Our target is a Nif11 domain-containing protein, or possibly one domain of it: MSMINQLKDVKTKDFAKHCYESSSVDKLREASEGSADQSEMEHWGLTEGQWEEAIVAALADHEAKE

We start from this antibody Fv: VH: EVQLQQSGAELVRAGSSVKMSCKASGYTFTSYPMNWVKQRPGQGLEWIGYIDPEDGDTKYNEKFKGKTTLTVDKSSSTAYMQLRSLTSEDSAVYFCARQRGMHIGRGLDYWGQGTTLTVSS VL: DIQMTQTTSSLSASLGDRVTISCRASQDVGFRLNWYQQKPDGTVSLLIYYFIIKKSGVPSRFSGSGSGTDYSLTISNLEQEDIATYFCQQDYGLSYTFGGGTKLEIK

Folding the sequences together gives this model.
Amino acid sequence: MSMINQLKDVKTKDFAKHCYESSSVDKLREASEGSADQSEMEHWGLTEGQWEEAIVAALADHEAKE
Amino acid sequence: EVQLQQSGAELVRAGSSVKMSCKASGYTFTSYPMNWVKQRPGQGLEWIGYIDPEDGDTKYNEKFKGKTTLTVDKSSSTAYMQLRSLTSEDSAVYFCARQRGMHIGRGLDYWGQGTTLTVSS
Amino acid sequence: DIQMTQTTSSLSASLGDRVTISCRASQDVGFRLNWYQQKPDGTVSLLIYYFIIKKSGVPSRFSGSGSGTDYSLTISNLEQEDIATYFCQQDYGLSYTFGGGTKLEIK
Repeated sequence: MSMINQLKDVKTKDFAKHCYESSSVDKLREASEGSADQSEMEHWGLTEGQWEEAIVAALADHEAKE
Repeated sequence: EVQLQQSGAELVRAGSSVKMSCKASGYTFTSYPMNWVKQRPGQGLEWIGYIDPEDGDTKYNEKFKGKTTLTVDKSSSTAYMQLRSLTSEDSAVYFCARQRGMHIGRGLDYWGQGTTLTVSS
Repeated sequence: DIQMTQTTSSLSASLGDRVTISCRASQDVGFRLNWYQQKPDGTVSLLIYYFIIKKSGVPSRFSGSGSGTDYSLTISNLEQEDIATYFCQQDYGLSYTFGGGTKLEIK
């Protein structure tokens, strides 16, 4: 989880860890290519930029394992 | 299916202006910035700038600020680029390309086919 | 502006080969490094964004790596369709700048 560990905001990092552990690579790829999820933003207390940052970090850590 | 359809080739005289178009379909036009990229014959790619279709806000490569004006028409899902005071240096292929995200870049994920501009003396 | 350098402008390889294309930034770009493929007919496609993430539909033989100022695109098991010019691009700075491109030819 090298990219996730570089995130500075605690809420953003916690969400990224959740995504890394709970979502498949395919679902993270779809999320990264789609619009920010408003329900997740509200639930985790994230800005759109923080949501995007978390998804990209989680997906990048999955890509690094290959 | 996301598509960016650009207007046809242009042959124009030096000193004049040209306005080319990029019509978007298959996605919510106002949710993605539109970028423009220049490629001179046999050369690499050069970023011109982008426009946020939601509010018309723009960002330009400093090199192009006095040369280029980017606009959009939300009702037709079309982005425009105007080039002014044309010289032979402006002869190139110009691409429009859709941007993923304003807060963290995820690349230019869909590109138009390009518009060839030829500037004659 | 952040300068992006691809020192190899042209590369020739055989079908089935593994090639690596390098890209260097004039300053740290925080992993905000993308790779594009331009086919001989002029069409451009995004391959990799955020230094390592493959776009949907990109074959698994393409991979990205790097950090800081030094980034690479690796193509394993070269196929005929991989004949193209490959560009890196940073989207960290105020202007989004491209490398000069690396033209890949297959013998």

Nothing here is measured; structures and outcomes alike are computed predictions. Numbering is sequential along each chain. Binder residues carry VH or VL, and unprefixed residues are the target's.

Let's see how the design sits. VL F31, VL Y50, VL F51, VL I52 and VL I53 cover a hydrophobic, helical patch that includes M3, V56, L59 and A60. VL Y49, VL K54 and VL S56 add hydrogen bonds nearby. CDR-H3 reaches across S32 to G34 and the acidic helix around E52.

## Candidate 1: VL K55H

With VL K55H in place, the binder is predicted to underperform the starting design. This CDR-L2 lysine only grazes R29 and E33, and histidine makes no lasting contact. Such faint contacts don't explain the drop. We keep lysine.

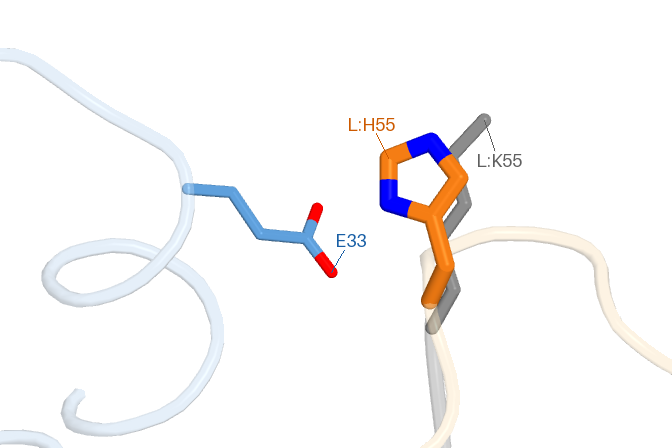
VL K55H is shown near E33, with the old side chain gray, the new one orange and target residues blue. Here and below, any dashes link polar atoms that lie close in one sampled model; the text follows the consensus of the predictions, so the two can differ.

## Candidate 2: VL Y50K

Predicted affinity for the VL Y50K variant goes down sharply. The CDR-L2 tyrosine lies against M3, V56 and A60, whereas with lysine the binder cannot be placed reliably. Probably this greasy surface needs the broad ring and cannot accommodate a buried charge.

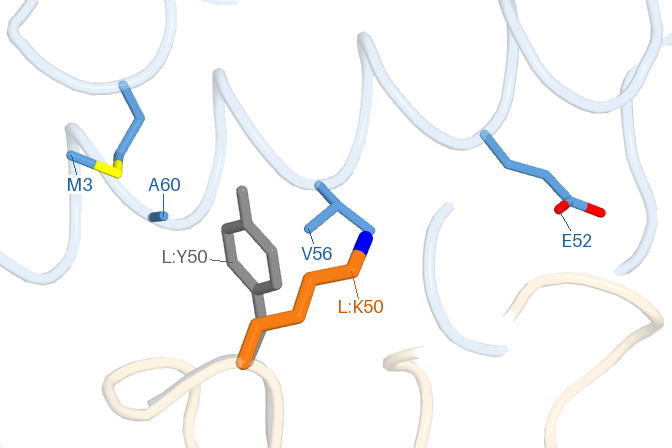
VL Y50K is laid onto the earlier design's pose beside M3, E52, V56 and A60.

## Candidate 3: VL S56D

In our computational screen, VL S56D is predicted to weaken binding. Serine hydrogen-bonds to E33 through both backbone and side chain, while aspartate hardly reaches it, plausibly because the acids repel. VL K54 also loses its backbone bond to E63, and new contacts elsewhere don't compensate.

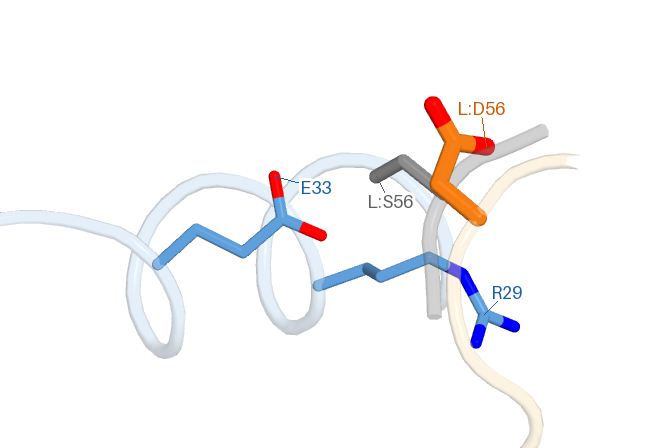
VL S56D is shown with R29 and E33.

## Candidate 4: VL K54R

Looking at VL K54R, the predicted binding verdict is favorable. Arginine keeps lysine's backbone hydrogen bonds to R29 and E63 and its salt bridge with E63, although it brings positive charge close to R29. VL S56 now rests against R29, while VH R100 eases off E33. These shifts offer no clear explanation, but we carry the replacement forward.

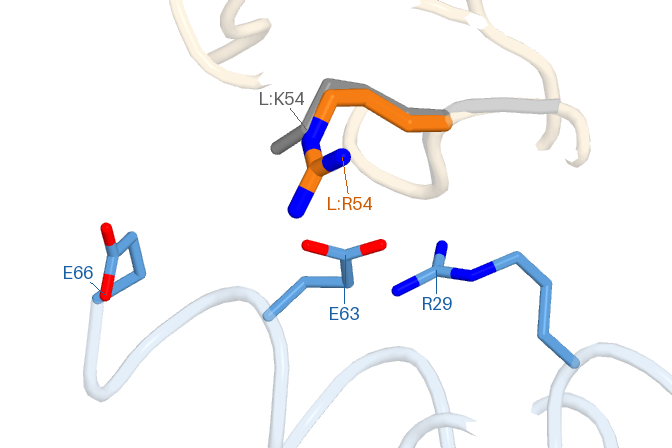
VL K54R is shown with R29, E63 and E66.

## Candidate 5: VH I104V

With VH I104V in place, the binder is expected to match the best design so far. This CDR-H3 isoleucine touches E53 and V56; valine reaches both, plus E52. The smaller branched side chain seems sufficient, but without a gain, isoleucine stays.

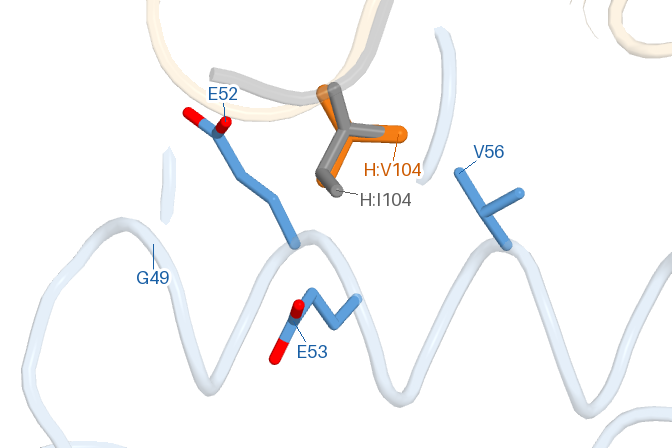
VH I104V is shown with G49, E52, E53 and V56.

## Candidate 6: VL R54T

Predicted affinity for the VL R54T variant stays about the same. Threonine trades the E63 salt bridge for a hydrogen bond and preserves the backbone bonds to R29 and E63. So positive charge appears dispensable here, though we keep arginine.

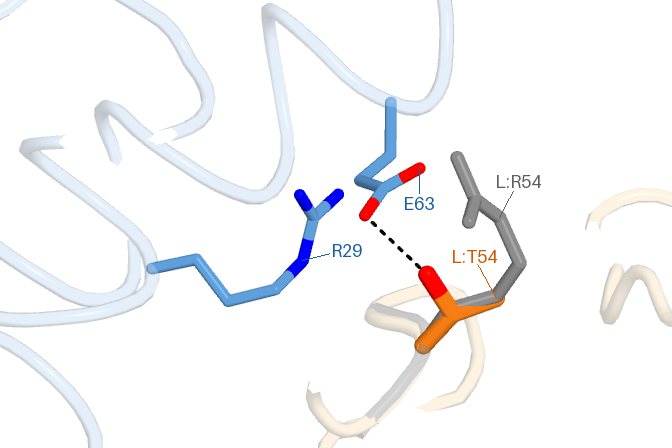
VL R54T is shown with R29 and E63.

## Candidate 7: VL I53K

Our screen predicts that VL I53K greatly weakens binding. Isoleucine nestles against V56, L59 and A60, and with lysine no dependable binding arrangement emerges. As at VL position 50, the likely cost is putting a charge on the hydrophobic patch.

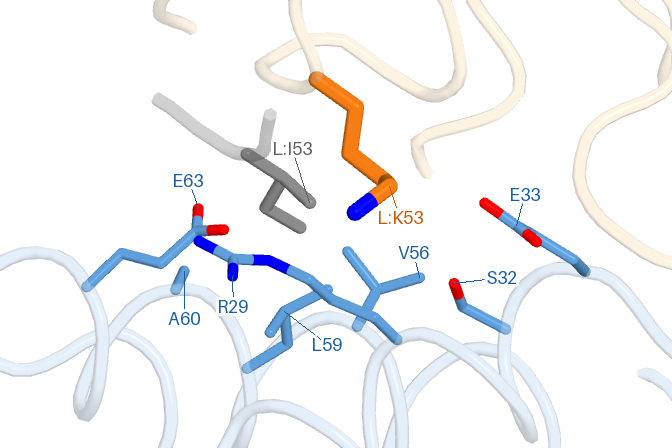
VL I53K is shown with residues including V56, L59 and A60.

## Candidate 8: VL I53L

For VL I53L, the computed binding verdict is unfavorable. Leucine still meets V56, L59 and A60 and adds E63, but VL R54 loses its backbone bonds to R29 and E63. Different branching may nudge the neighboring backbone, suggesting that shape matters alongside hydrophobicity. Isoleucine stays.

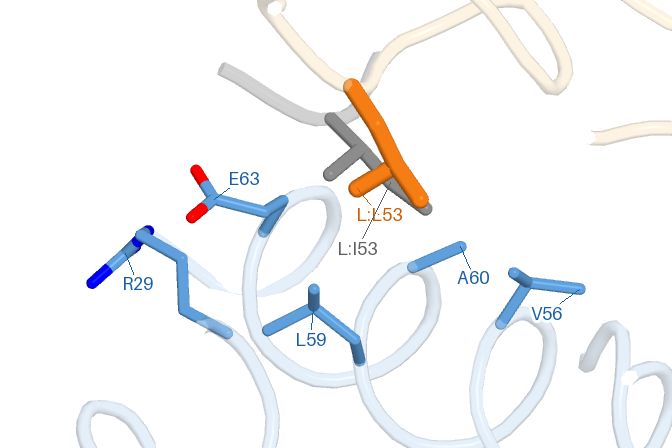
VL I53L is shown with R29, V56, L59, A60 and E63.

## Candidate 9: VH R100I

With VH R100I in place, the binder is predicted to outperform the best design so far. This CDR-H3 arginine hydrogen-bonds to the G34 backbone. Isoleucine instead leans on E33, while VH R106 takes over bonding to G34 and VL I53 reaches E63. The design seemingly gains packing without leaving G34 unpartnered, and we adopt it.

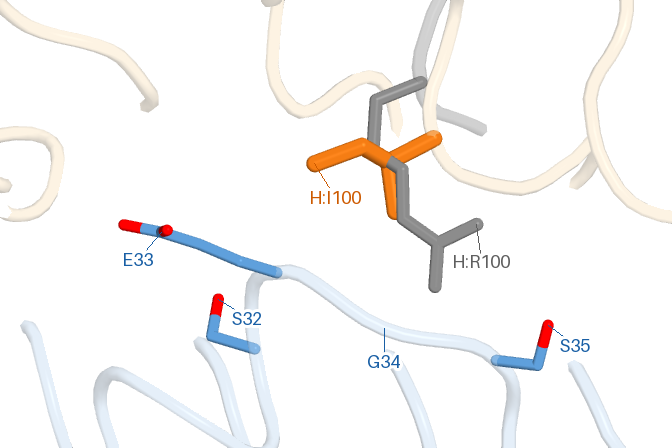
VH R100I is shown with S32, E33, G34 and S35.

## Candidate 10: VH H103Y

Predicted affinity for the VH H103Y variant holds roughly steady. Either ring lies along E48, G49 and E52. The tyrosine variant adds a backbone hydrogen bond to E52 without evident benefit, so histidine remains.

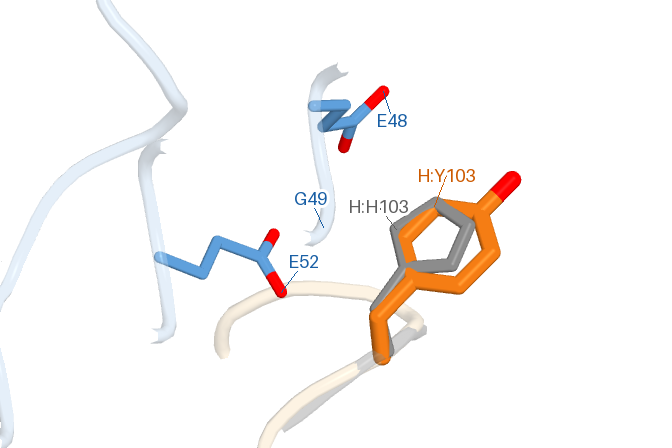
VH H103Y is shown with E48, G49 and E52.

## Candidate 11: VH I100Y

In our screen, VH I100Y is predicted to weaken binding severely. Tyrosine keeps the E33 contact and adds hydrogen bonds to the G34 and S35 backbones. But look at its neighbors: VH I104 loses its backbone bond to E52, VH R106 its bond to G34, and VL I53 its contact with E63. The bulky ring may displace the surrounding interface. We stay with isoleucine.

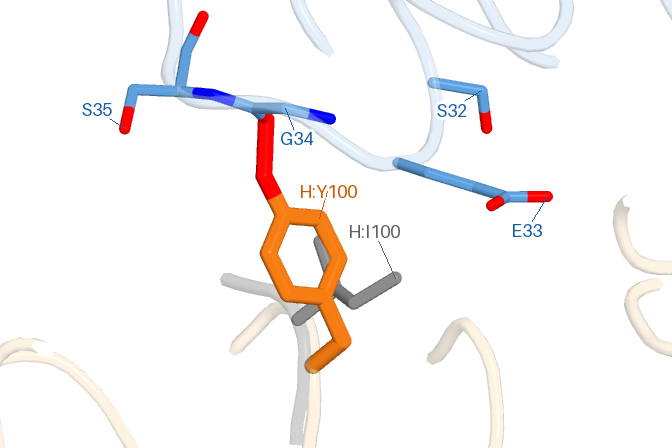
VH I100Y is shown with S32, E33, G34 and S35.

## Candidate 12: VH M102R

Looking at VH M102R, the modelled binding verdict is favorable. Methionine merely brushes E52, whereas arginine forms a salt bridge with E48 and a backbone hydrogen bond to E52. In CDR-H1, VH Y32 also gains a bond to the S35 backbone. Positive charge plausibly suits this acidic stretch, and we carry it forward.

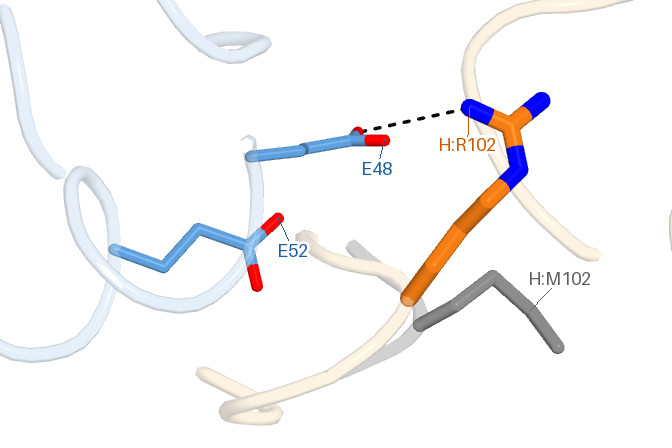
VH M102R is shown with E48 and E52.

## Candidate 13: VL F31V

With VL F31V in place, the binder is predicted to fall far short of the best design so far. Valine still touches M3 from CDR-L1, but VL Y50 loses M3, VL I53 loses V56, and VH R106 loses its bond to G34. The phenylalanine ring may brace the wider hydrophobic cluster, and it stays.

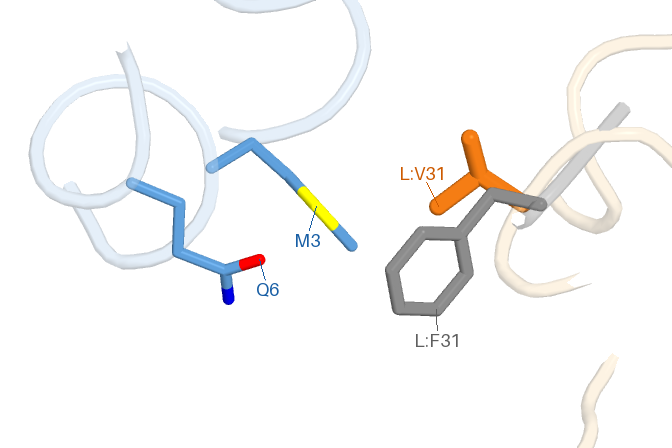
VL F31V is shown with M3 and Q6.

## Candidate 14: VH G101H

Predicted affinity for the VH G101H variant goes up. Glycine scarcely meets E52; histidine fits against S32 and E52 and hydrogen-bonds to the S32 backbone. VH R106 gives up contacts with S32, G34 and E52, while VH Y32 gains a bond to the E33 backbone and VH H103 one to E52. Histidine apparently fills underused space, and we keep it.

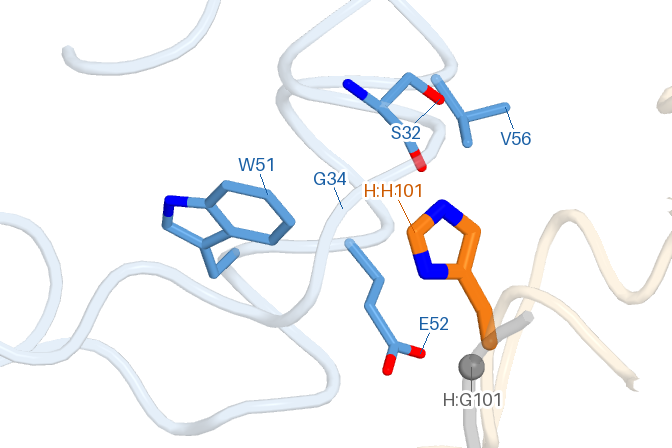
VH G101H is shown with S32, G34, W51, E52 and V56.

## Candidate 15: VL K55Y

Our screen predicts that VL K55Y leaves binding essentially unchanged. Tyrosine settles against E33, which lysine only skims. However, VH Y32 loses its bond to E33, VH H101 its packing against S32, and VL S56 its contact with R29. These changes may cancel out, and lysine remains.

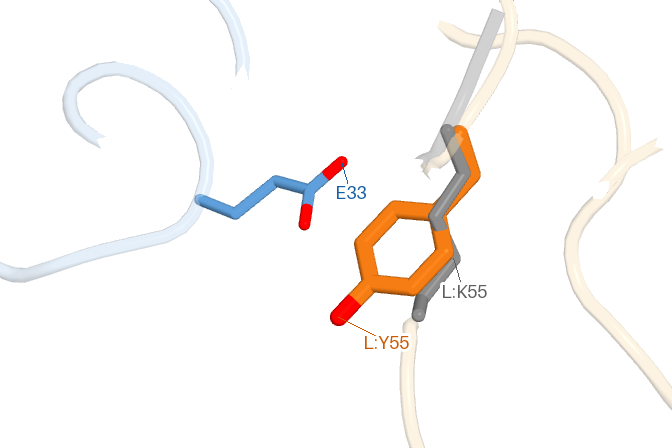
VL K55Y is shown with E33.

## Candidate 16: VH I100R

For VH I100R, the predicted binding verdict is unfavorable. The restored arginine hydrogen-bonds to S32 instead of resting on E33. Meanwhile, VH Y32 and VH H101 lose packing, and VL S56 loses a hydrogen bond to E33. Again a larger side chain seems to disturb its neighbors, so we retain isoleucine.

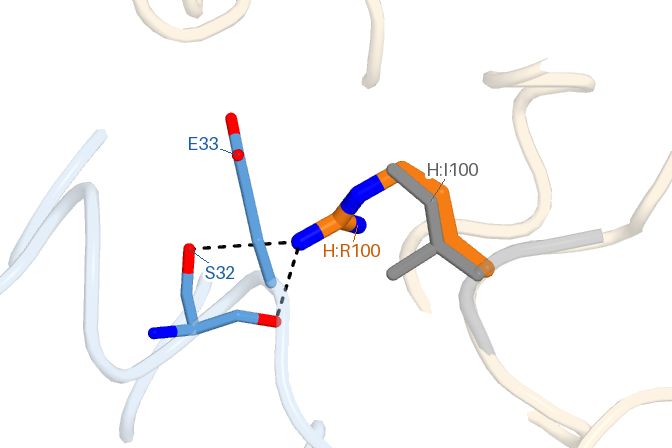
VH I100R is shown with S32 and E33.

## Candidate 17: VL R54K

With VL R54K in place, the binder is expected to roughly match the best design so far. Arginine by now also forms a salt bridge with E66. Lysine loses that but keeps the backbone bonds and E63 bridge, while VL K55 gains a bridge to E33. Arginine stays, though its earlier advantage appears to depend on context.

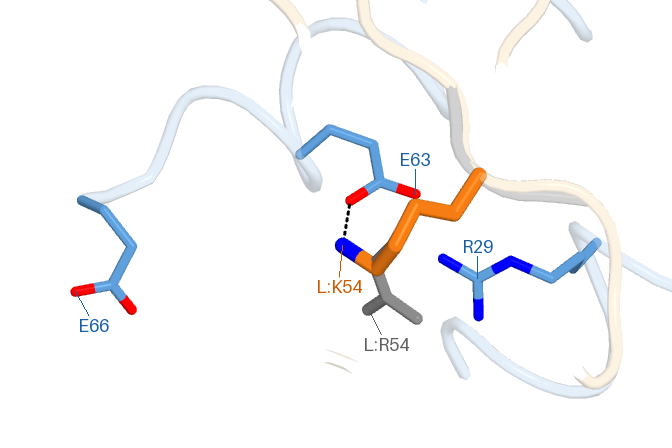
VL R54K is shown with R29, E63 and E66.

## What this target wants

The best design overall combines VH R100I+G101H+M102R with VL K54R. It is predicted to bind far better than the start, with a confidently modelled interface.

Here is its sequence: VH: EVQLQQSGAELVRAGSSVKMSCKASGYTFTSYPMNWVKQRPGQGLEWIGYIDPEDGDTKYNEKFKGKTTLTVDKSSSTAYMQLRSLTSEDSAVYFCARQIHRHIGRGLDYWGQGTTLTVSS VL: DIQMTQTTSSLSASLGDRVTISCRASQDVGFRLNWYQQKPDGTVSLLIYYFIIRKSGVPSRFSGSGSGTDYSLTISNLEQEDIATYFCQQDYGLSYTFGGGTKLEIK

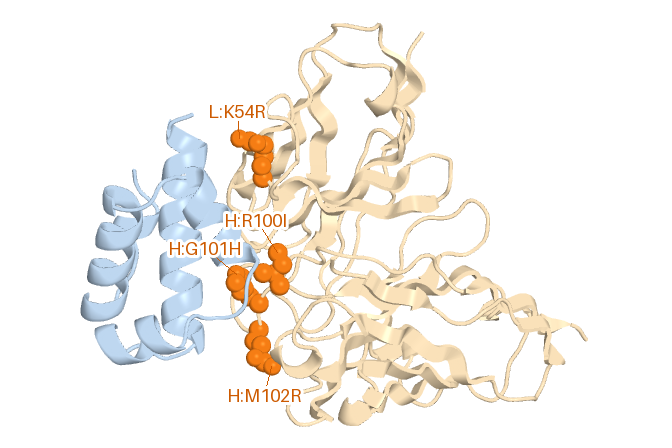
The final complex shows the target in pale blue, the binder in pale orange and the changed side chains as orange spheres.

So what do the predictions favor? On the patch around M3, V56, L59 and A60, they favor aromatic rings at VL F31 and VL Y50 and isoleucine's particular shape at VL I53. Alongside, they favor a small hydrogen-bonding residue, VL S56, facing E33. VL position 54 accepts arginine, threonine or, in the final setting, lysine, all preserving its backbone bonds.

In CDR-H3, they favor compact, hydrophobic VH I100 against E33, the polar ring of VH H101 between S32 and E52, and positive VH R102 beside E48. VH H103 and VH I104 line the same helix and tolerate tyrosine and valine, respectively.

They argue against lysine on the hydrophobic patch, an acid facing E33, shrinking VL F31, histidine at VL position 55, and bulk at VH position 100, where new hydrogen bonds can come at the expense of neighboring contacts.